User: The target is the DUF1488 domain-containing protein from Parashewanella.

Target sequence: MNQSVIFTDSLEFNTKQNTIKFTAQSMGVDIPCYISTKQLSALLNEKVEPEKAMEVAESFRFDIEEHFEEKIDAEEFDENGAVFY

Starting minibinder sequence: QTLIEKLIKQQKRQQQLTQRTRQLRRQARQTMRAQQQGQGQGQGQLARRIQQLKQQYRQNQQQNLQNQQQMIRDMRQLQRLLRHPRRRLRQKQ

Predicted structure:
Amino acid sequence: MNQSVIFTDSLEFNTKQNTIKFTAQSMGVDIPCYISTKQLSALLNEKVEPEKAMEVAESFRFDIEEHFEEKIDAEEFDENGAVFY
Amino acid sequence: QTLIEKLIKQQKRQQQLTQRTRQLRRQARQTMRAQQQGQGQGQGQLARRIQQLKQQYRQNQQQNLQNQQQMIRDMRQLQRLLRHPRRRLRQKQ
């Protein structure tokens, strides 16, 4: 059966890739989960500037985490074990 | 035996905390949706409720993480006991 996946509180913005990293843990293994500012702009339905990306990700945190959880449950990992929105 | 009983209890607690996570997410999304609909009534109460739900969510996730970390420690201890069983001196006699 699916293991419990626990999202930590930390969010990290990568300015080079314009992504925000959510970290999920499953039995001591970190699962990095990425959402881009372009995807955040689609959620907000307006352009998200880099300085606002963390704020927007936080406002949609529960929707984003639910989406990542669904992908983890479906085992939609890339070759490095990461999950993309 | 005691170690196995701890692991069973920790697994049950993990399931309870995971169910609570899903409930808290549903409640937070519902409350945030009501706030976004622009209803002027109770906007301060909705904001306070959202902050309470966020705090409960953080506490629940921290408890779930702590429980999972304890499960990992106890599983590692069980593995050590199975890998290095105590040898009785009379087995060498």

Reply: All the structures and binding effects described here are computational predictions, not laboratory measurements.

User: What does K54H+I72E do to the starting design?

Reply: Computed binding goes down sharply. Both mutations are in the binder's second helix. H54 still touches target F62, as the lysine does, while E72 trades the isoleucine's nonpolar contact with target M27 for a hydrogen bond to the backbone of target G28. Elsewhere, binder R29 loses its hold on F62, although binder Y57 gains contact with target E65 and binder R58 pairs with target E58. A charge beside the methionine may be costly, but either mutation could be responsible. The starting design remains the parent.

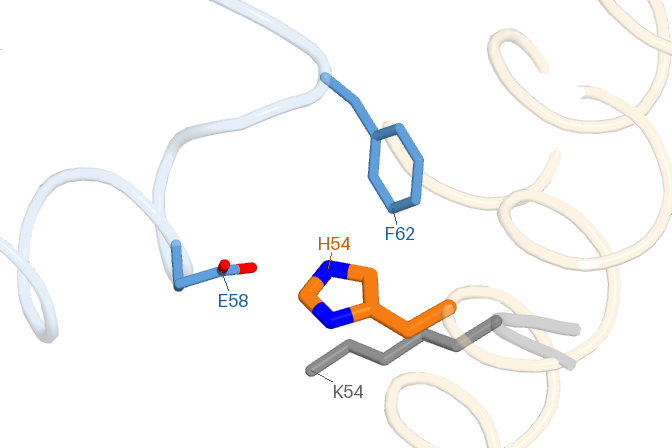
K54H is shown with target E58 and F62, with the old side chain in gray, the new one in orange and target residues in blue. Only one of the repeated predictions is pictured each time, with dashes for its possible hydrogen bonds; the description keeps to bonds found in a majority of the models.

User: What about A28V, in the first helix?

Reply: Computed binding stays about the same. Alanine and valine both rest against the ring of target F62. There seems to be room for a slightly larger nonpolar side chain, but it reaches no new partner, and the parent keeps A28.

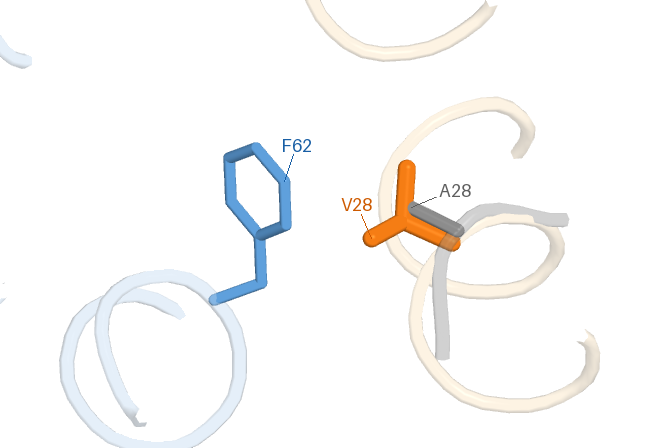
A28V is shown with target F62.

User: How does R29Q+Q61M fare?

Reply: Computed binding goes down. In the parent, binder R29 lies against target F62 and forms salt bridges with target D63 and E66. Glutamine hydrogen bonds to those acids but gives up the charge pairing and the ring contact. On the second helix, M61 keeps the contact with target I6 and adds target F7. Binder R25 also loses its salt bridge to target E65, and binder Q68 its hydrogen bond to the target M27 backbone. The missing positive charge is a plausible cause, though this pair cannot isolate it. Neither mutation is kept.

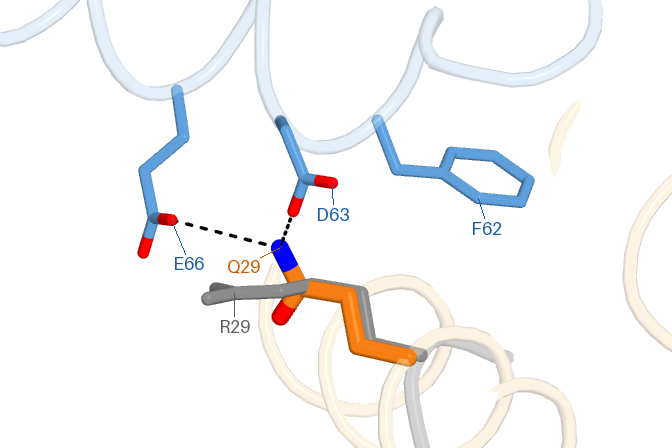
R29Q is shown with target F62, D63 and E66.

User: What happens with Q68W?

Reply: This design sends computed binding down. Binder Q68, in the second helix, touches target I6 and M27 and hydrogen bonds to the M27 backbone. Tryptophan keeps the touches but loses the bond, and binder I72 loses contact with M27. New contacts from binder Y57 to target E65 and binder R58 to target D9 do not compensate. The site probably suits a slim polar side chain better than a bulky ring, so Q68 stays.

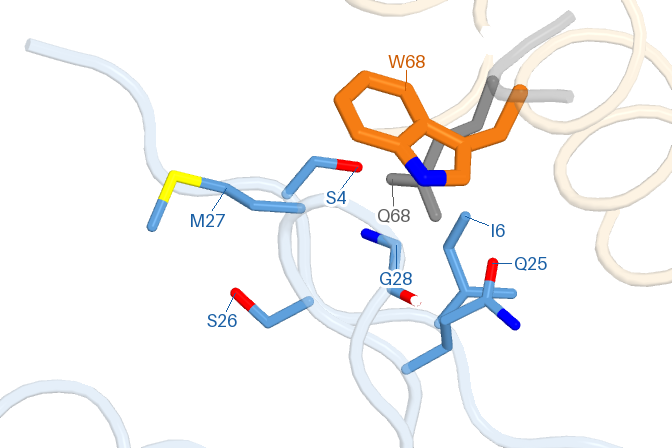
Q68W is shown with target S4, I6, Q25, S26, M27 and G28.

User: And T18Y+N64V?

Reply: Computed binding goes down with this pair. Binder T18, in the first helix, hydrogen bonds to target S4. Tyrosine replaces that bond with one to target E69 and lies along target S4, V5 and E69. V64 touches target I6, as the asparagine does. Binder Q14 gains a hydrogen bond to S4, but binder R25 loses its salt bridge to target E65 and binder Q68 leaves I6. The tyrosine's wider reach may disturb its neighbors, although the valine could share the blame. The parent is unchanged.

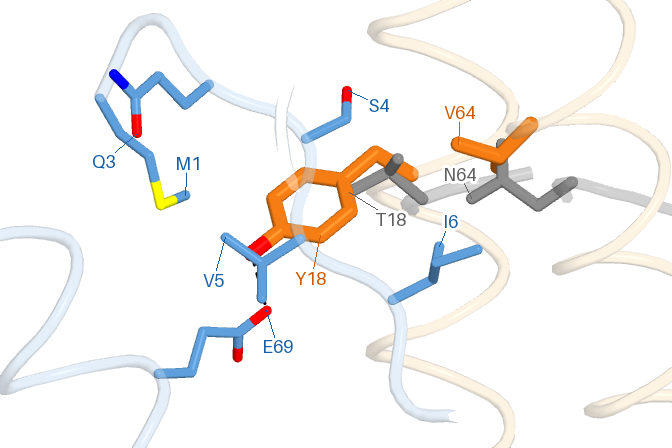
T18Y+N64V is shown with target M1, Q3, S4, V5, I6 and E69.

User: What does R29E do?

Reply: Computed binding goes down steeply. The arginine's salt bridges to target D63 and E66 disappear, along with its contact with target F62, and the glutamate puts a negative charge close to those same acids. Attraction turning into repulsion is the likely reason, which would also fit the smaller drop in the design carrying neutral Q29. R29 stays.

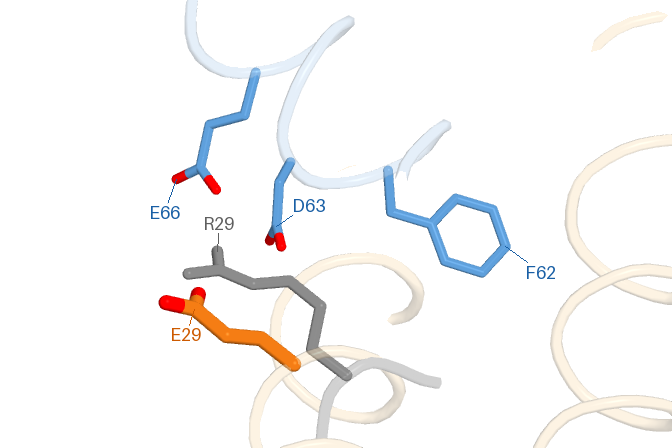
R29E is shown with target F62, D63 and E66.

User: How about M32I+L65M?

Reply: Computed binding goes up, and this design becomes the parent. In the first helix, I32 keeps the methionine's contact with target F62 but no longer reaches target S59. In the second, M65 touches target I6 and Q25, just as the leucine does. Binder R58 also settles against target D9. These contacts do not clearly explain the gain. The new nonpolar shapes may fit more snugly, but neither mutation can be credited alone.

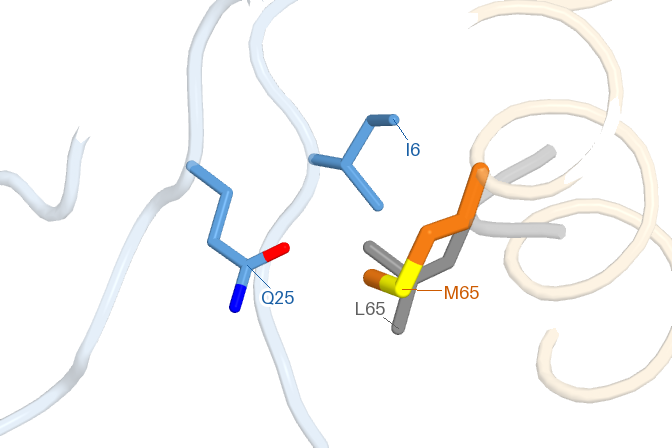
L65M is shown with target I6 and Q25.

User: What comes of A28K+K54R on that parent?

Reply: There is a large loss: computed binding goes down, and the binder has no reliable predicted placement, so new contacts cannot be read. In the parent, binder A28 and K54 both touch target F62. Position 28 accepts valine, but a long, charged lysine may crowd the ring. The broader arginine tip at 54 could also interfere. Both mutations are dropped.

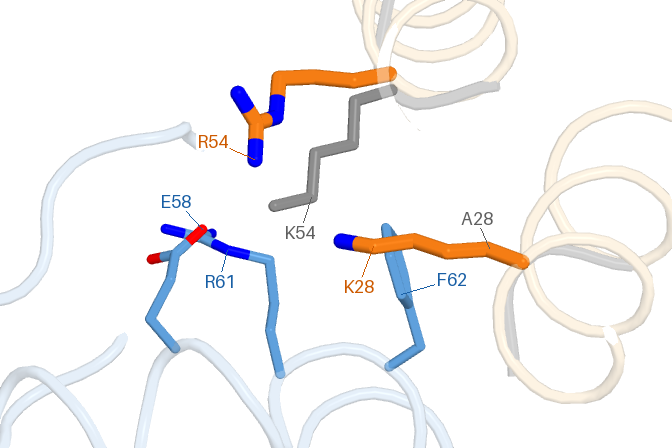
A28K+K54R is laid onto the parent's pose, with target E58, R61 and F62.

User: What about Q11N?

Reply: Computed binding is essentially level. Neither amide at this first-helix position makes a lasting contact with the target in this parent. Binder R58 stops resting against target D9, with no evident cost. Q11 is retained.

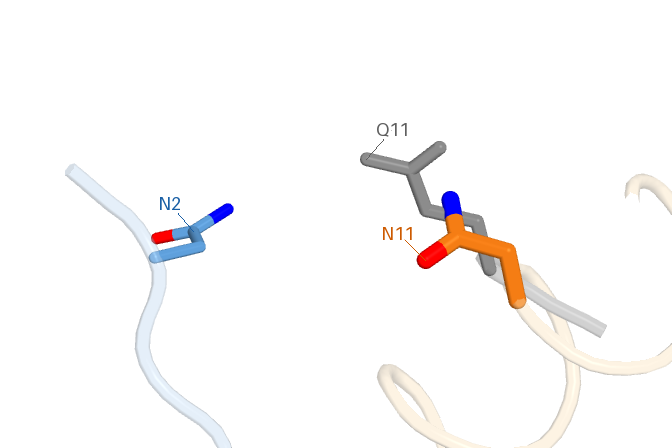
Q11N is shown with target N2.

User: And Q35H+D74N?

Reply: Computed binding hardly moves. Binder positions 35, in the first helix, and 74, in the second, have no persistent target partner before or after. Binder R58 gains a salt bridge to target D9, but that brings no clear benefit, and the parent stands.

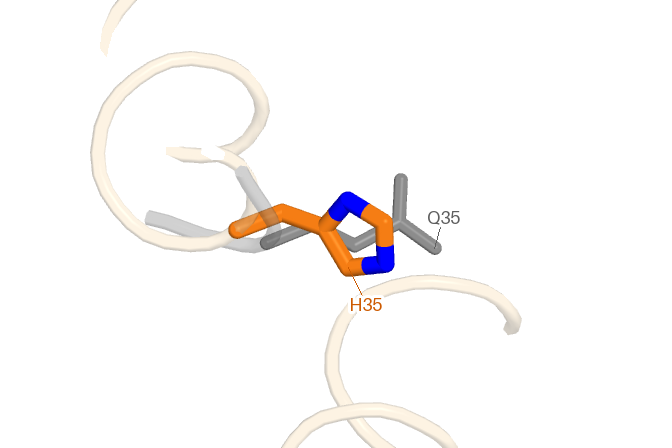
Q35H is shown, with no target residue near enough to draw.

User: What does Q14D do?

Reply: It makes computed binding go up. Binder Q14, in the first helix, simply touches target S4, whereas aspartate keeps that touch and hydrogen bonds to the S4 backbone. Binder Q11 also gains a hydrogen bond to target Q3, and binder R25 comes against target E66. A short carboxylate is a good acceptor for a backbone NH, so it may anchor this loop near the start of the target chain. The new parent carries Q14D along with M32I+L65M.

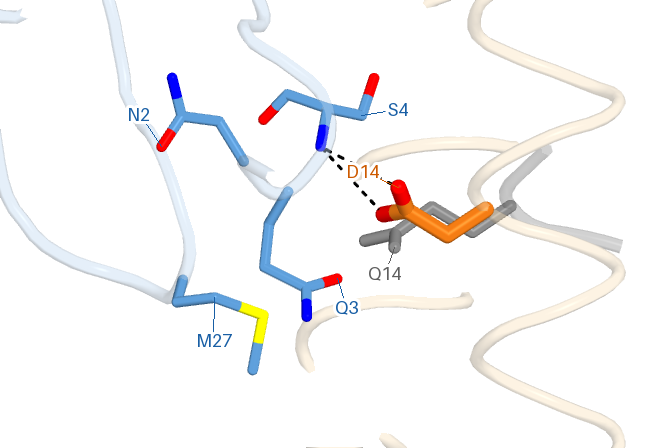
Q14D is shown with target N2, Q3, S4 and M27.

User: How does R25D+K54Y turn out?

Reply: Computed binding goes down a long way, and the prediction settles on no dependable arrangement of the chains. In the parent, binder R25 lies against target F62, E65 and E66 and forms salt bridges with E65 and E69. Binder K54 touches F62 and pairs with target E58. The mutations remove both positive charges and would point an aspartate at an acidic helix, a likely source of repulsion. Their separate effects are unknown, and neither is kept.

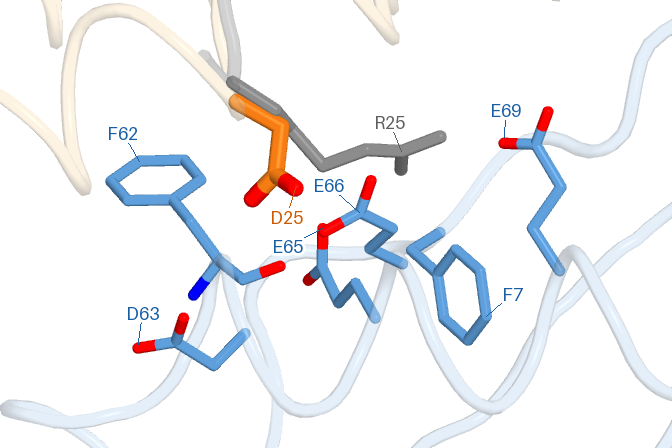
R25D is laid onto the parent's pose, with target F7, F62, D63, E65, E66 and E69.

User: What about I8E?

Reply: Computed binding is about unchanged. Binder position 8, early in the first helix, has no steady partner on the target as either residue. An added acid seems tolerable here, away from the target's acidic patch. The parent keeps I8.

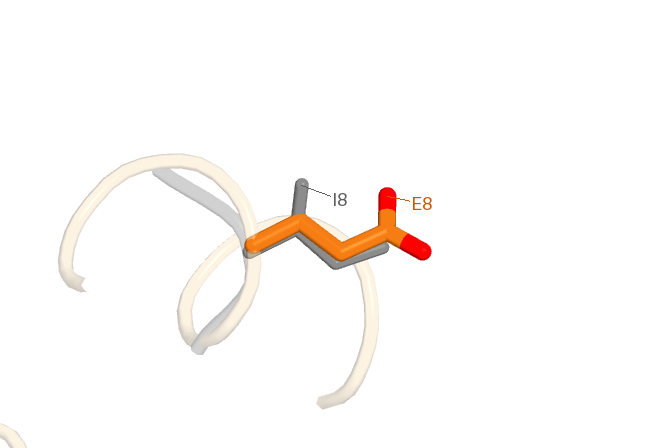
I8E is shown, with no target residue close enough to appear.

User: And R29H?

Reply: Computed binding goes down. Histidine touches and hydrogen bonds to target D63, but the arginine's salt bridges are gone, as are its contacts with target F62 and E66. Histidine is shorter and mostly neutral. Taken with the glutamine and glutamate designs, this suggests that binder position 29 needs both reach and positive charge. R29 remains.

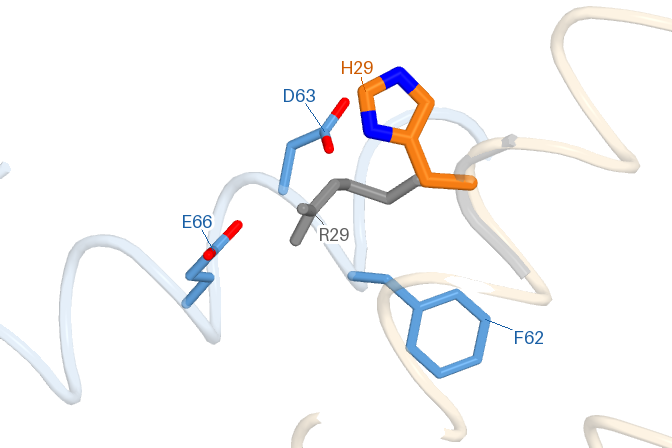
R29H is shown with target F62, D63 and E66.

User: What happens with K9V+L17F?

Reply: Computed binding shows no real change. Neither first-helix position consistently meets the target, before or after mutation. Target S4 loses its hydrogen bond from binder T18 and gains one from binder Q68, which may be an even exchange. The pair is not carried forward.

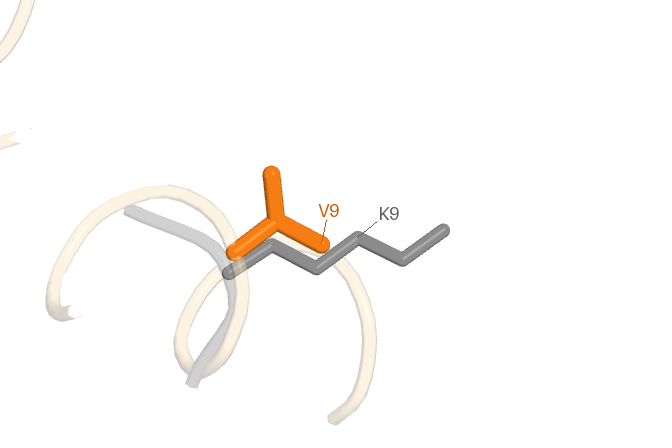
K9V is shown, with no target residue within drawing range.

User: How about Q10L?

Reply: It leaves computed binding roughly where it is. Neither glutamine nor leucine at binder position 10 holds a contact with the target, so the added nonpolar surface presumably has nothing to cover. Q10 stays.

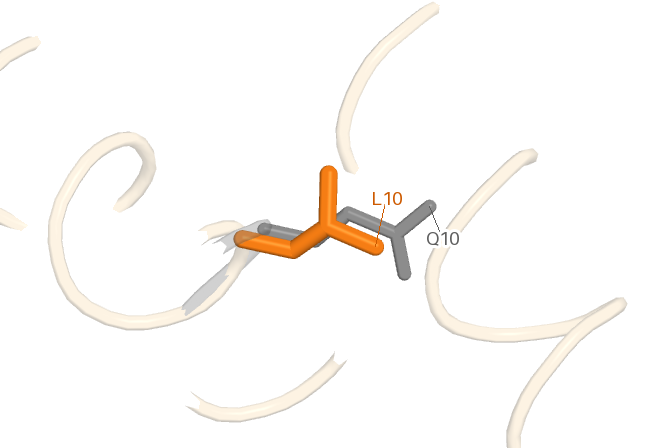
Q10L is shown, with no target residue nearby to draw.

User: What does Q11N do now that the parent has D14?

Reply: Computed binding again holds steady. Binder Q11 now hydrogen bonds to target Q3, and asparagine makes that bond too. Either amide length appears to serve, and the parent keeps glutamine.

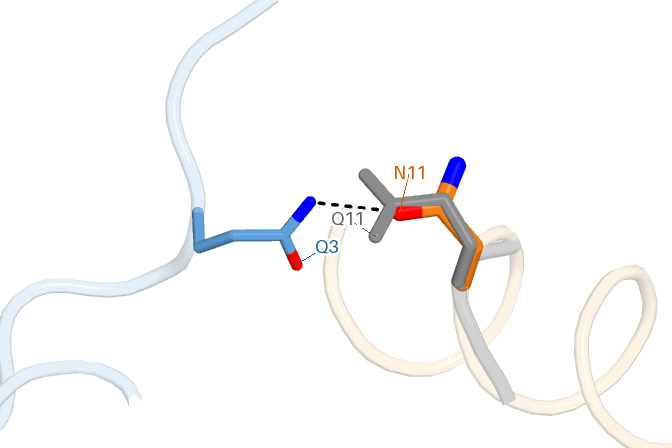
Q11N is shown with target Q3.

User: And N64T?

Reply: Computed binding remains much the same. Binder N64, in the second helix, touches target I6 and in this parent hydrogen bonds to target S4. Threonine keeps only the I6 contact. Binder Q61 gains a hydrogen bond to the target F7 backbone, while binder Q68 leaves I6. The changes may offset one another, and N64 is retained.

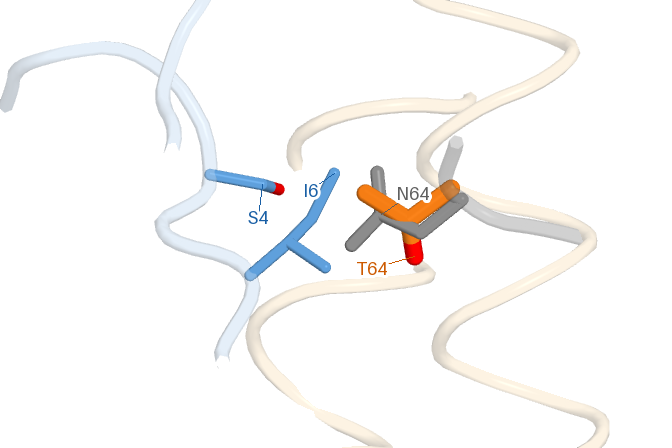
N64T is shown with target S4 and I6.

User: Which design is best overall?

Reply: It is the starting design with Q14D+M32I+L65M. Its computed binding is far above that of the start, and its interface is predicted with confidence.

Final sequence: QTLIEKLIKQQKRDQQLTQRTRQLRRQARQTIRAQQQGQGQGQGQLARRIQQLKQQYRQNQQQNMQNQQQMIRDMRQLQRLLRHPRRRLRQKQ

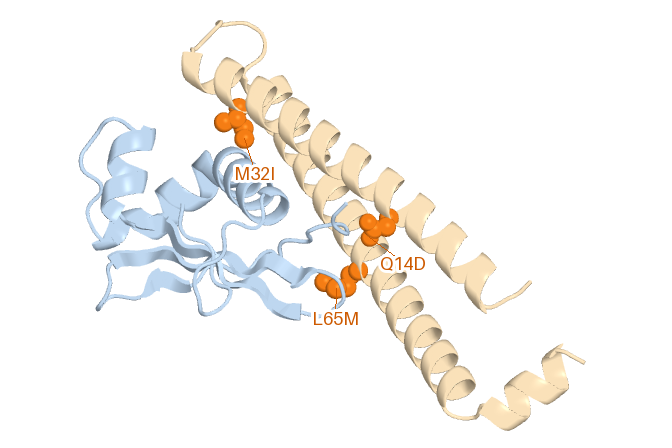
The whole final complex has the target in pale blue, the binder in pale orange and the side chains that differ from the start as orange spheres.

User: What does this target want from a binder?

Reply: The predictions favor long, positive side chains facing the target's acidic helix. Binder R29, paired with target D63 and E66, has the clearest support. In the final model, binder R22 also pairs with target E69 and D73, R25 with E65 and E69, R33 with D63, and K54 with E58.

Around target F62, they favor a small nonpolar residue at binder 28, with I32, Y57 and the stems of R25, R29 and K54 covering the ring. At target I6, Q25 and M27, the favored design supplies nonpolar contact through binder M65, M71 and I72, with the benefit of I32 and M65 known only as a pair. The target's loops appear to reward compact hydrogen-bonding groups, especially binder D14 at the S4 backbone and Q68 at the S4 and M27 backbones.

The predictions argue against an acid or a neutral substitute at binder 29, and against tryptophan at 68. From paired mutations, and so less firmly, they also disfavor acids at 25 or 72, lysine at 28, tyrosine at 18 and replacing K54. The changes tried outside the interface make little difference to computed binding.